Nanobody recognition of a Dictyoglomus transposase domain

The target was a transposase IS4-like domain-containing protein from Dictyoglomus.

Target sequence: MILLIESISLLLPLIPKGTVFIFDREFTYRRLMEFLKDKGMNFVIRLKKNVYVNEKLITMLPKGIYEGVLIHGIVANVYIRGYEVINGKEDFYAYVTSLPKESIE

Starting nanobody, numbered sequentially along the chain: QVQLQESGGGLVQPGGSLRLSCAASGSISRFSFMGWYRQAPGKQRELVAAIIAGVIKEYADSVKGRFTISRDNAKNTVYLQMNSLKPEDTAVYYCTAERLSTGEEYWGQGTQVTVSS

This is the structural model for those sequences.
């Protein structure tokens, strides 16, 4: 994770403010999300199903858009799609983002 | 009411390509989810590809690198480019659109894709 932040930092002068960074679910780190917000960037990160949103297990929440919720120690927006069948298997889809609700409606 | 109309299905040999289109009767820019599902006989309907929140593209592992989802807001159309087709891709492909803030959900009637010698 330190190497990821350092690598992004080296590239930031080439990247416009407000750029949306998209990450897989292995990248749901508080430090990464805080770093991007501090640098005027946005993120969308896929969430694992063992995550808590406002202290409630995410798989217990209905499909929807959740604004300004506590997740991984930060306040962010969460989009919950829920379970989908993919490759004959059920998988869970949800995302944490810095983008405003109107961008993800 | 938004209507979704799929087209571009058909019969193709293994290794071939098809491009599916899903034309909407209204603006698609307002949908938080647009995607393609498929269902083969005797199997569950499954997600193939989706555009989520206008920016996230998700694919089934079995189609990654072969299929590409895209959309053209000016034409109110979502596309699925299917390359390197395999017999196991044979299914009815359904287009869907959903706006989570209102609960609107629309489905097309489906288009058959058959990959066979």
């Amino acid at each position: 994770m330190i190497l990821l932040i350092e690598s992004i930092s080296l590239l930031l002068p080439l990247i416009p403010k407000g750029t949306v960074f998209i990450f897989d679910r292995e990248f749901t780190y508080r430090r990464l999300m805080e770093f991007l917000k501090d640098k005027g960037m946005n993120f969308v990160i896929r969430l694992k199903k063992n995550v808590y949103v406002n202290e409630k297990l995410i798989t217990m929440l209905p499909k929807g858009i959740y604004e300004g919720v506590l997740i991984h120690g930060i306040v962010a927006n969460v989009y919950i799609r829920g379970y989908e069948v993919i490759n004959g298997k059920e998988d869970f889809y949800a995302y944490v983002t810095s983008l405003p609700k109107e961008s993800i409606e | 009411q938004v209507q979704l109309q799929e087209s571009g299905g058909g019969l193709v040999q293994p290794g071939g390509s098809l491009r599916l289109s899903c034309a909407a009767s209204g603006s698609i820019s307002r949908f938080s989810f647009m995607g393609w599902y498929r269902q083969a006989p005797g199997k569950q309907r499954e997600l193939v590809a989706a555009i989520i929140a206008g920016v996230i593209k998700e694919y089934a592992d079995s189609v990654k690198g072969r299929f590409t989802i895209s959309r053209d807001n000016a034409k109110n159309t979502v596309y699925l480019q299917m390359n390197s087709l395999k017999p196991e891709d044979t299914a009815v492909y359904y287009c869907t659109a959903e706006r989570l803030s209102t609960g609107e959900e629309y489905w097309g009637q489906g288009t058959q894709v058959t990959v066979s010698s």

None of these binders was made or assayed, and every structure and binding effect described is a prediction.

1. With F31R, A53I and E105D, predicted engagement of the target intensified greatly. The starting nanobody had no reliable pose, whereas this mutant placed R31 of CDR1 against target L99, and I53 of CDR2 against target Y79 and Y95. In CDR3, D105 formed salt bridges with target K63 and R81. A branched hydrocarbon suits aromatic faces, and a carboxylate suits a pair of cations, but the three contributions could not be separated. The mutant became the template, the design on which further changes were made.

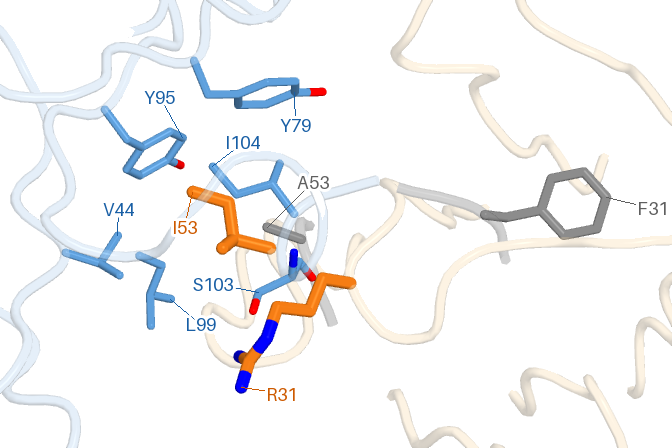
A53I and F31R near target Y79, Y95 and L99, with old side chains gray, new ones orange and target residues blue. Dashes in these pictures mark polar contacts in a single prediction; a bond that most other predictions lack is treated as absent in the text.

2. The next changes were M34L in CDR1 and S101G in CDR3. Together they helped predicted binding greatly. Binder position 34 made no lasting target contact before or after, and glycine gave up the serine's faint touch on target E105. Elsewhere, binder S32 settled on target Y79 and binder I53 on target I104, while binder L100 left target I65. The benefit was perhaps indirect, arising from how the loops sat. Both changes were carried into the template.

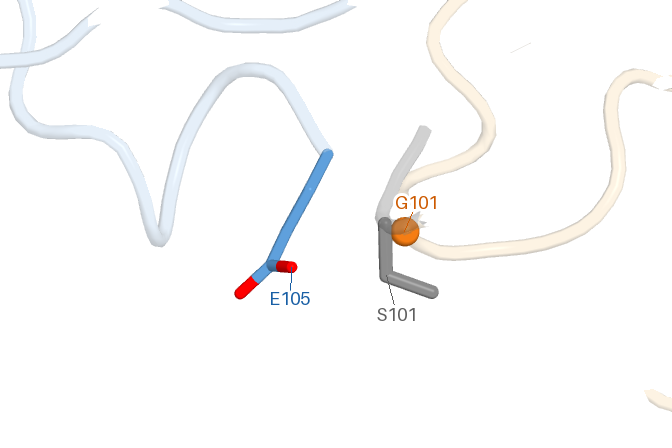
S101G beside target E105.

3. The computed outcome of F33L, in CDR1, was a large loss. Leucine still lay against target R81, as phenylalanine had, but the binder's framework residues Y37 and Q44 lost their hold on target E84 and V85. New contacts, including a salt bridge from binder E98 to target K63, did not compensate. An aromatic face can stack on arginine as leucine cannot, which may have helped seat the binder. The template kept F33.

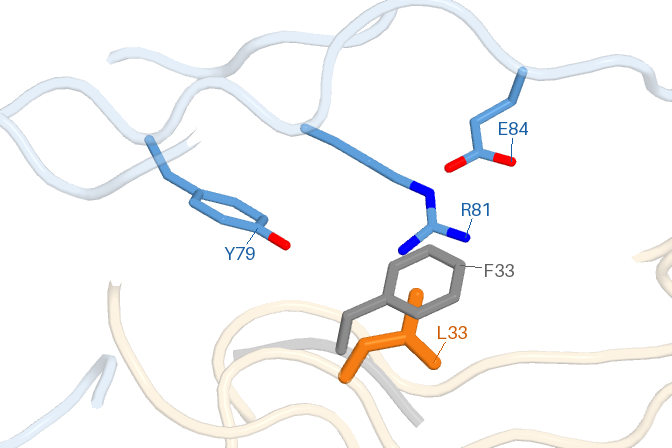
F33L with target Y79, R81 and E84.

4. E58M, in CDR2, rendered the modelled binder much less sticky toward the target. The glutamate had rested on target Y93 and hydrogen-bonded to target Y95. Methionine kept the first contact and reached target I86, but lost the hydrogen bond. Added nonpolar contact was apparently a poor exchange for that polar link, and the change was dropped.

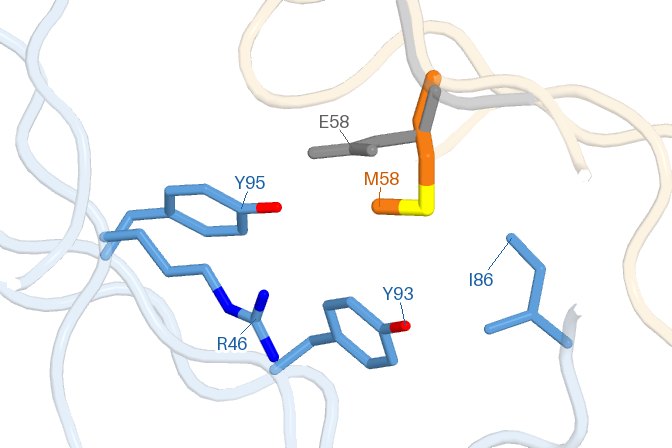
E58M among target R46, I86, Y93 and Y95.

5. When F33R was introduced into the template, predicted binding was greatly weakened. The phenylalanine's contact with target R81 gave way to a complex with no dependable pose. Arginine would have removed the aromatic ring and set one positive charge beside another, a plausible double penalty. The template stood.

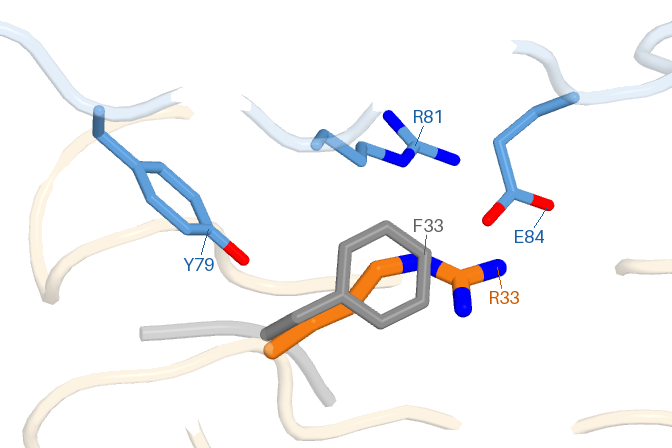
F33R with target Y79, R81 and E84.

6. The I53F mutant's predicted engagement faded sharply. In CDR2, isoleucine had contacted target Y79 and I104, and phenylalanine added target V44 and Y95. Yet binder Q44 and L47 came away from target V85 and E84, and binder G103 lost its backbone hydrogen bond to target K63. The larger ring may have gained local contact by displacing the rest of the binder. I53 was retained.

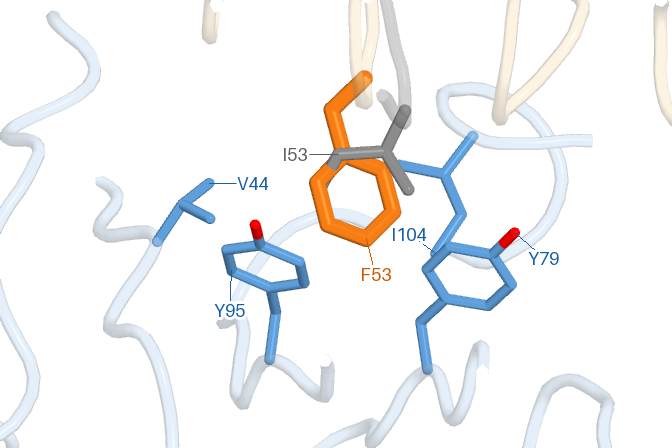
I53F among target V44, Y79, Y95 and I104.

7. Y59F removed a single hydroxyl from CDR2. It hurt predicted binding greatly. The tyrosine had only grazed target I86, and phenylalanine made no persistent contact. Binder A60 also left I86, while binder E46 and S62 gained hydrogen bonds to target N87. These small shifts did not explain so large a loss, and the change was not kept.

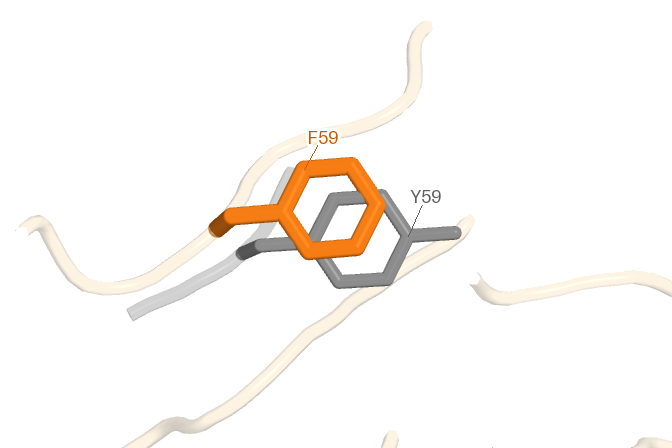
Y59F, with no target residue near enough to be drawn.

8. For E58Q and Y59W in CDR2, with G103S in CDR3, the computed outcome was a large loss. Glutamine merely brushed target Y93 and Y95, without the glutamate's hydrogen bond. Tryptophan was as marginal on target I86 as tyrosine had been, and binder A60 lost that contact. Serine failed to preserve the glycine's backbone bond to target K63. Two polar links had disappeared, although no single change could be blamed. The template was unaltered.

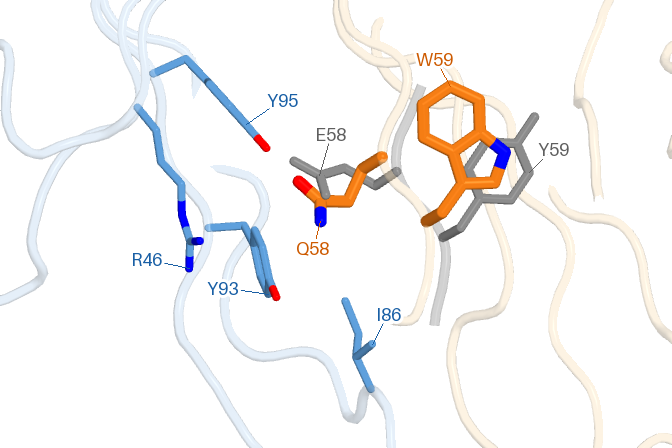
E58Q and Y59W near target R46, I86, Y93 and Y95.

9. F33Q, I56Y and G103P together made the binder much less sticky in the prediction. Glutamine traded target R81 for target Y79 and a hydrogen bond to the backbone of target I104. In CDR2, tyrosine extended the isoleucine's contacts with target V44 and Y95 to I22 and R46. Proline, which has no backbone NH and restricts loop shape, lost the bond to target K63. Binder S32, L47 and D61 also lost contacts, so the local gains seemed to come at a wider cost. None of the changes was adopted.

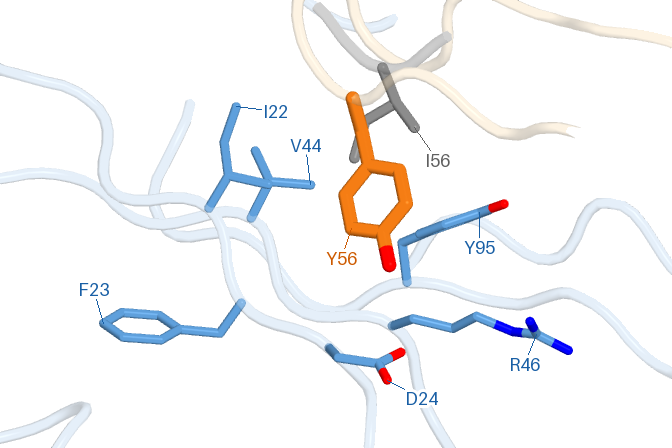
I56Y among target I22, V44, R46 and Y95.

10. When L100K was introduced into CDR3, predicted binding improved. Both side chains lay against target E105. Lysine offered a long hydrocarbon stem with a positive tip, which probably suited this acidic neighbor better, although no salt bridge was seen. The mutant became the template.

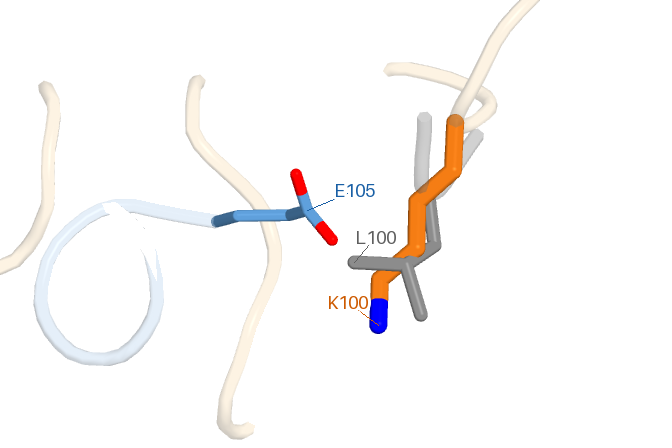
L100K beside target E105.

11. With F33N, I53N and V55Y, predicted engagement fell steeply, and the binder took up a different pose. N33 lay on target L57 and M60 instead of R81. N53 kept none of the isoleucine's contacts with target V44, Y79 and I104, and Y55 lost the valine's light touch on target I22 and V44. Replacing two hydrophobic side chains with small amides plausibly dissolved the original fit. The template was kept.

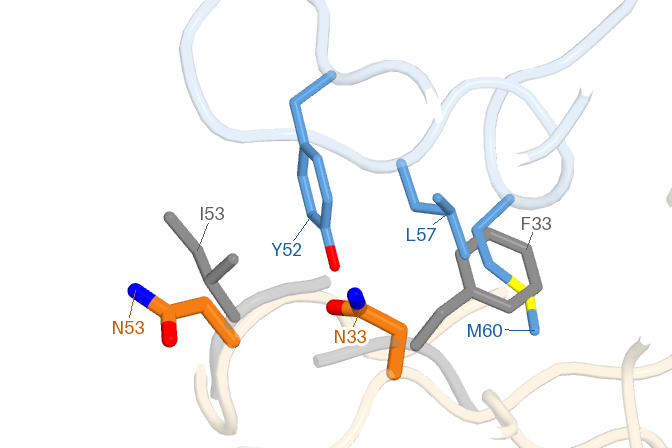
F33N and I53N with target Y52, L57 and M60, the old binder laid onto the new pose.

12. Another mutant combined I52L in CDR2 with K100L and D105K in CDR3. The combination badly hurt predicted binding. L52 kept target Y79 but exchanged Y95 for R81, and L100 moved from target E105 to K63 and Y79. K105 replaced the salt bridges to target K63 and R81 with a like charge close to R81, and binder Y37 lost its hydrogen bond to that arginine. Charge reversal was a likely contributor, alongside undoing the favorable lysine at binder position 100. All three were discarded.

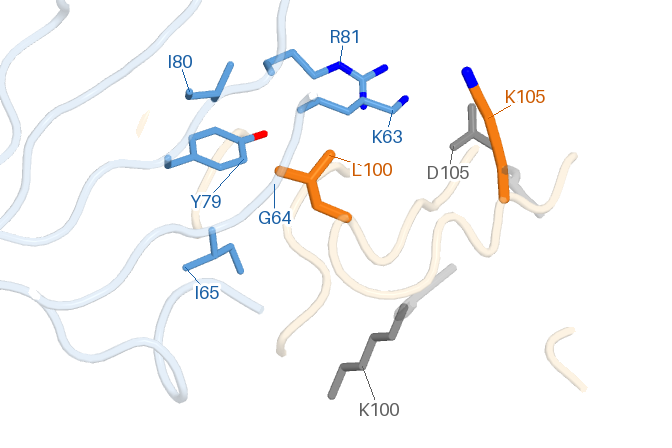
K100L and D105K near target K63, Y79 and R81, the old binder laid onto the new pose.

13. The predicted outcome of I56M and Y59V, both in CDR2, was a loss. Methionine covered the same target residues as isoleucine, I22, V44 and Y95, and valine skimmed target I86 much as tyrosine had. Binder D61 lost its side-chain hydrogen bond and packing with target N87, though binder E46 gained a bond to that residue's backbone. Methionine's flexibility may have carried a cost, but the contacts left the cause unclear. The template stayed as it was.

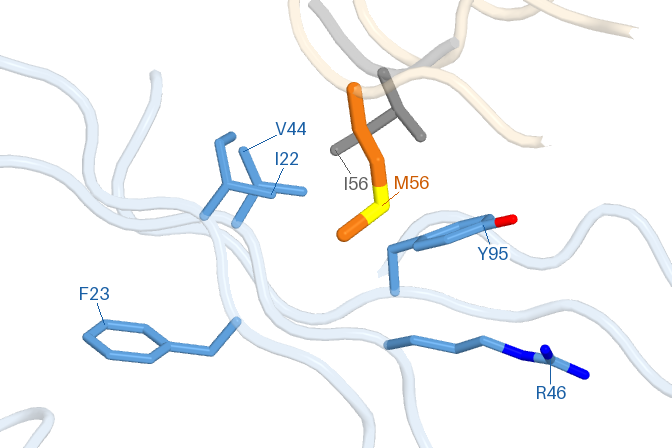
I56M among target I22, V44 and Y95.

14. S32Y in CDR1 and Y59R in CDR2 left the modelled binder far less sticky. No reliable pose remained. The serine had fitted against target Y79 while hydrogen-bonding to the backbone of target I104, a place where tyrosine may have been too bulky. Binder Y59 had scarcely reached target I86, but its conservative replacement had already fared badly, so either change could have been responsible. Neither was kept.

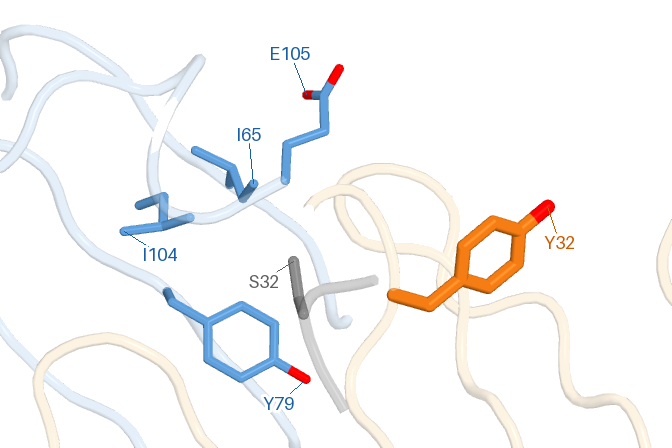
S32Y near target I65, Y79, I104 and E105, the mutant laid onto the earlier design's pose.

15. When F33V, I52V and D105S entered the template, predicted binding was severely weakened, and the pose became uncertain. Binder F33 had rested on target R81, I52 had rested on target Y79 and Y95, and D105 had paired with target K63 and R81. The changes shrank two nonpolar side chains and removed a charge, presumably undercutting both packing and attraction. They were rejected.

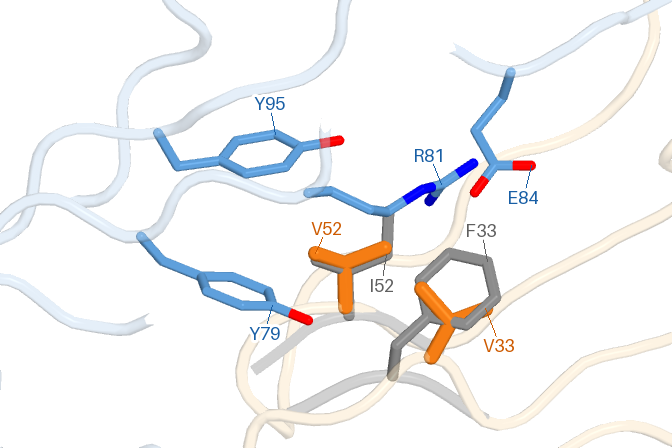
I52V and F33V with target Y79, R81, E84 and Y95.

16. The R31F, I52L and D105E mutant's computed engagement dropped markedly, with no trustworthy pose. Binder R31 had made only glancing contact with target I104 and E105. Leucine preserved the size of the side chain on target Y79 and Y95, and glutamate preserved the charge facing target K63 and R81. Branching and reach might therefore have mattered, although two changes also restored starting residues and none was isolated. The template was retained.

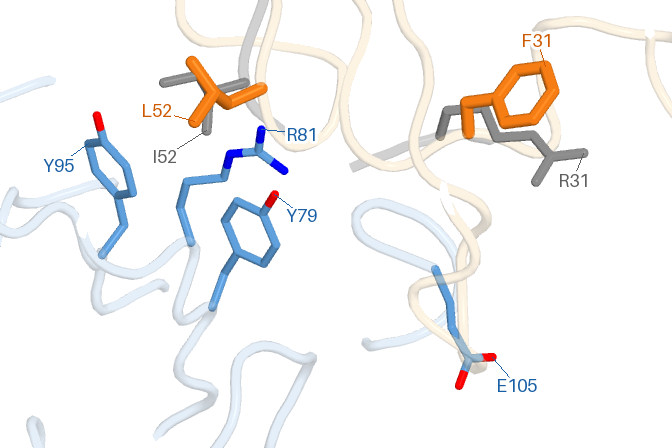
I52L and R31F near target Y79, R81, Y95 and E105.

17. R30S in CDR1 was combined with I52L and I53G in CDR2. The set hurt predicted binding greatly, leaving no convincing pose. Binder R30 had only skirted target E102 and E105, whereas the two isoleucines had covered target V44, Y79, Y95 and I104 between them. Removing one of these side chains and reshaping the other probably spoiled that hydrophobic fit. The changes were not adopted.

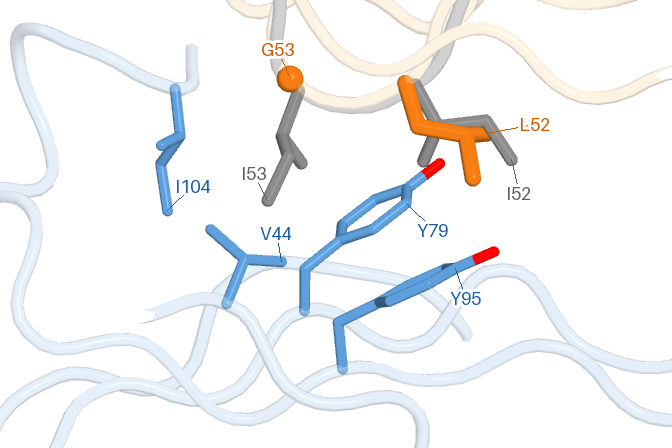
I53G and I52L near target V44, Y79, Y95 and I104, the mutant laid onto the earlier design's pose.

The best design was mutant 10, carrying F31R, M34L, A53I, L100K, S101G and E105D. It had a confidently modelled interface and was predicted to bind far better than the starting nanobody.

Final sequence: QVQLQESGGGLVQPGGSLRLSCAASGSISRRSFLGWYRQAPGKQRELVAAIIIGVIKEYADSVKGRFTISRDNAKNTVYLQMNSLKPEDTAVYYCTAERKGTGEDYWGQGTQVTVSS

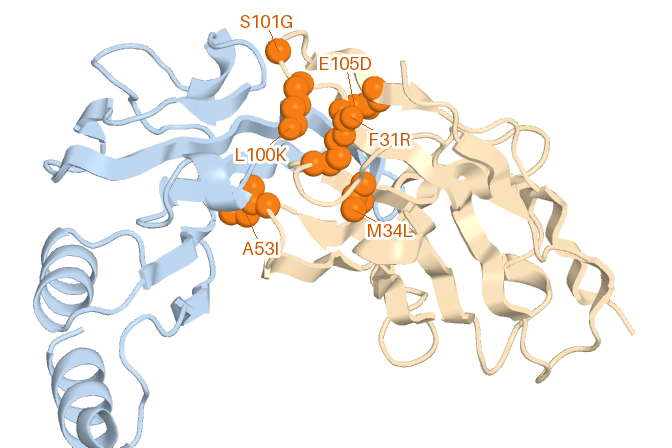
The whole final complex, with the target pale blue, the binder pale orange and side chains that differ from the start as orange spheres.

The predictions favored a binder that met the target's hydrophobic patch of I22, V44, Y79, Y95 and I104 with isoleucines at positions 52, 53 and 56. Around target R81 they favored the aromatic F33, the hydrogen-bonding Y37, and the acidic E98 and D105, the last also pairing with target K63. Small side chains accompanied two backbone hydrogen bonds, from binder S32 to target I104 and from binder G103 to target K63. Binder E58 supplied a hydrogen bond to target Y95, and lysine was preferred to leucine at binder position 100, beside target E105. The binder's framework residues Y37, Q44, E46, L47, A60 and D61 held the target stretch from E84 to N87.

The predictions disfavored positive charge facing target R81, loss of the ring at binder position 33, extra bulk at 53, and replacement of binder E58 or Y59, despite the latter's scant contact. Added local contact was not favored where the framework contacts or established polar links gave way.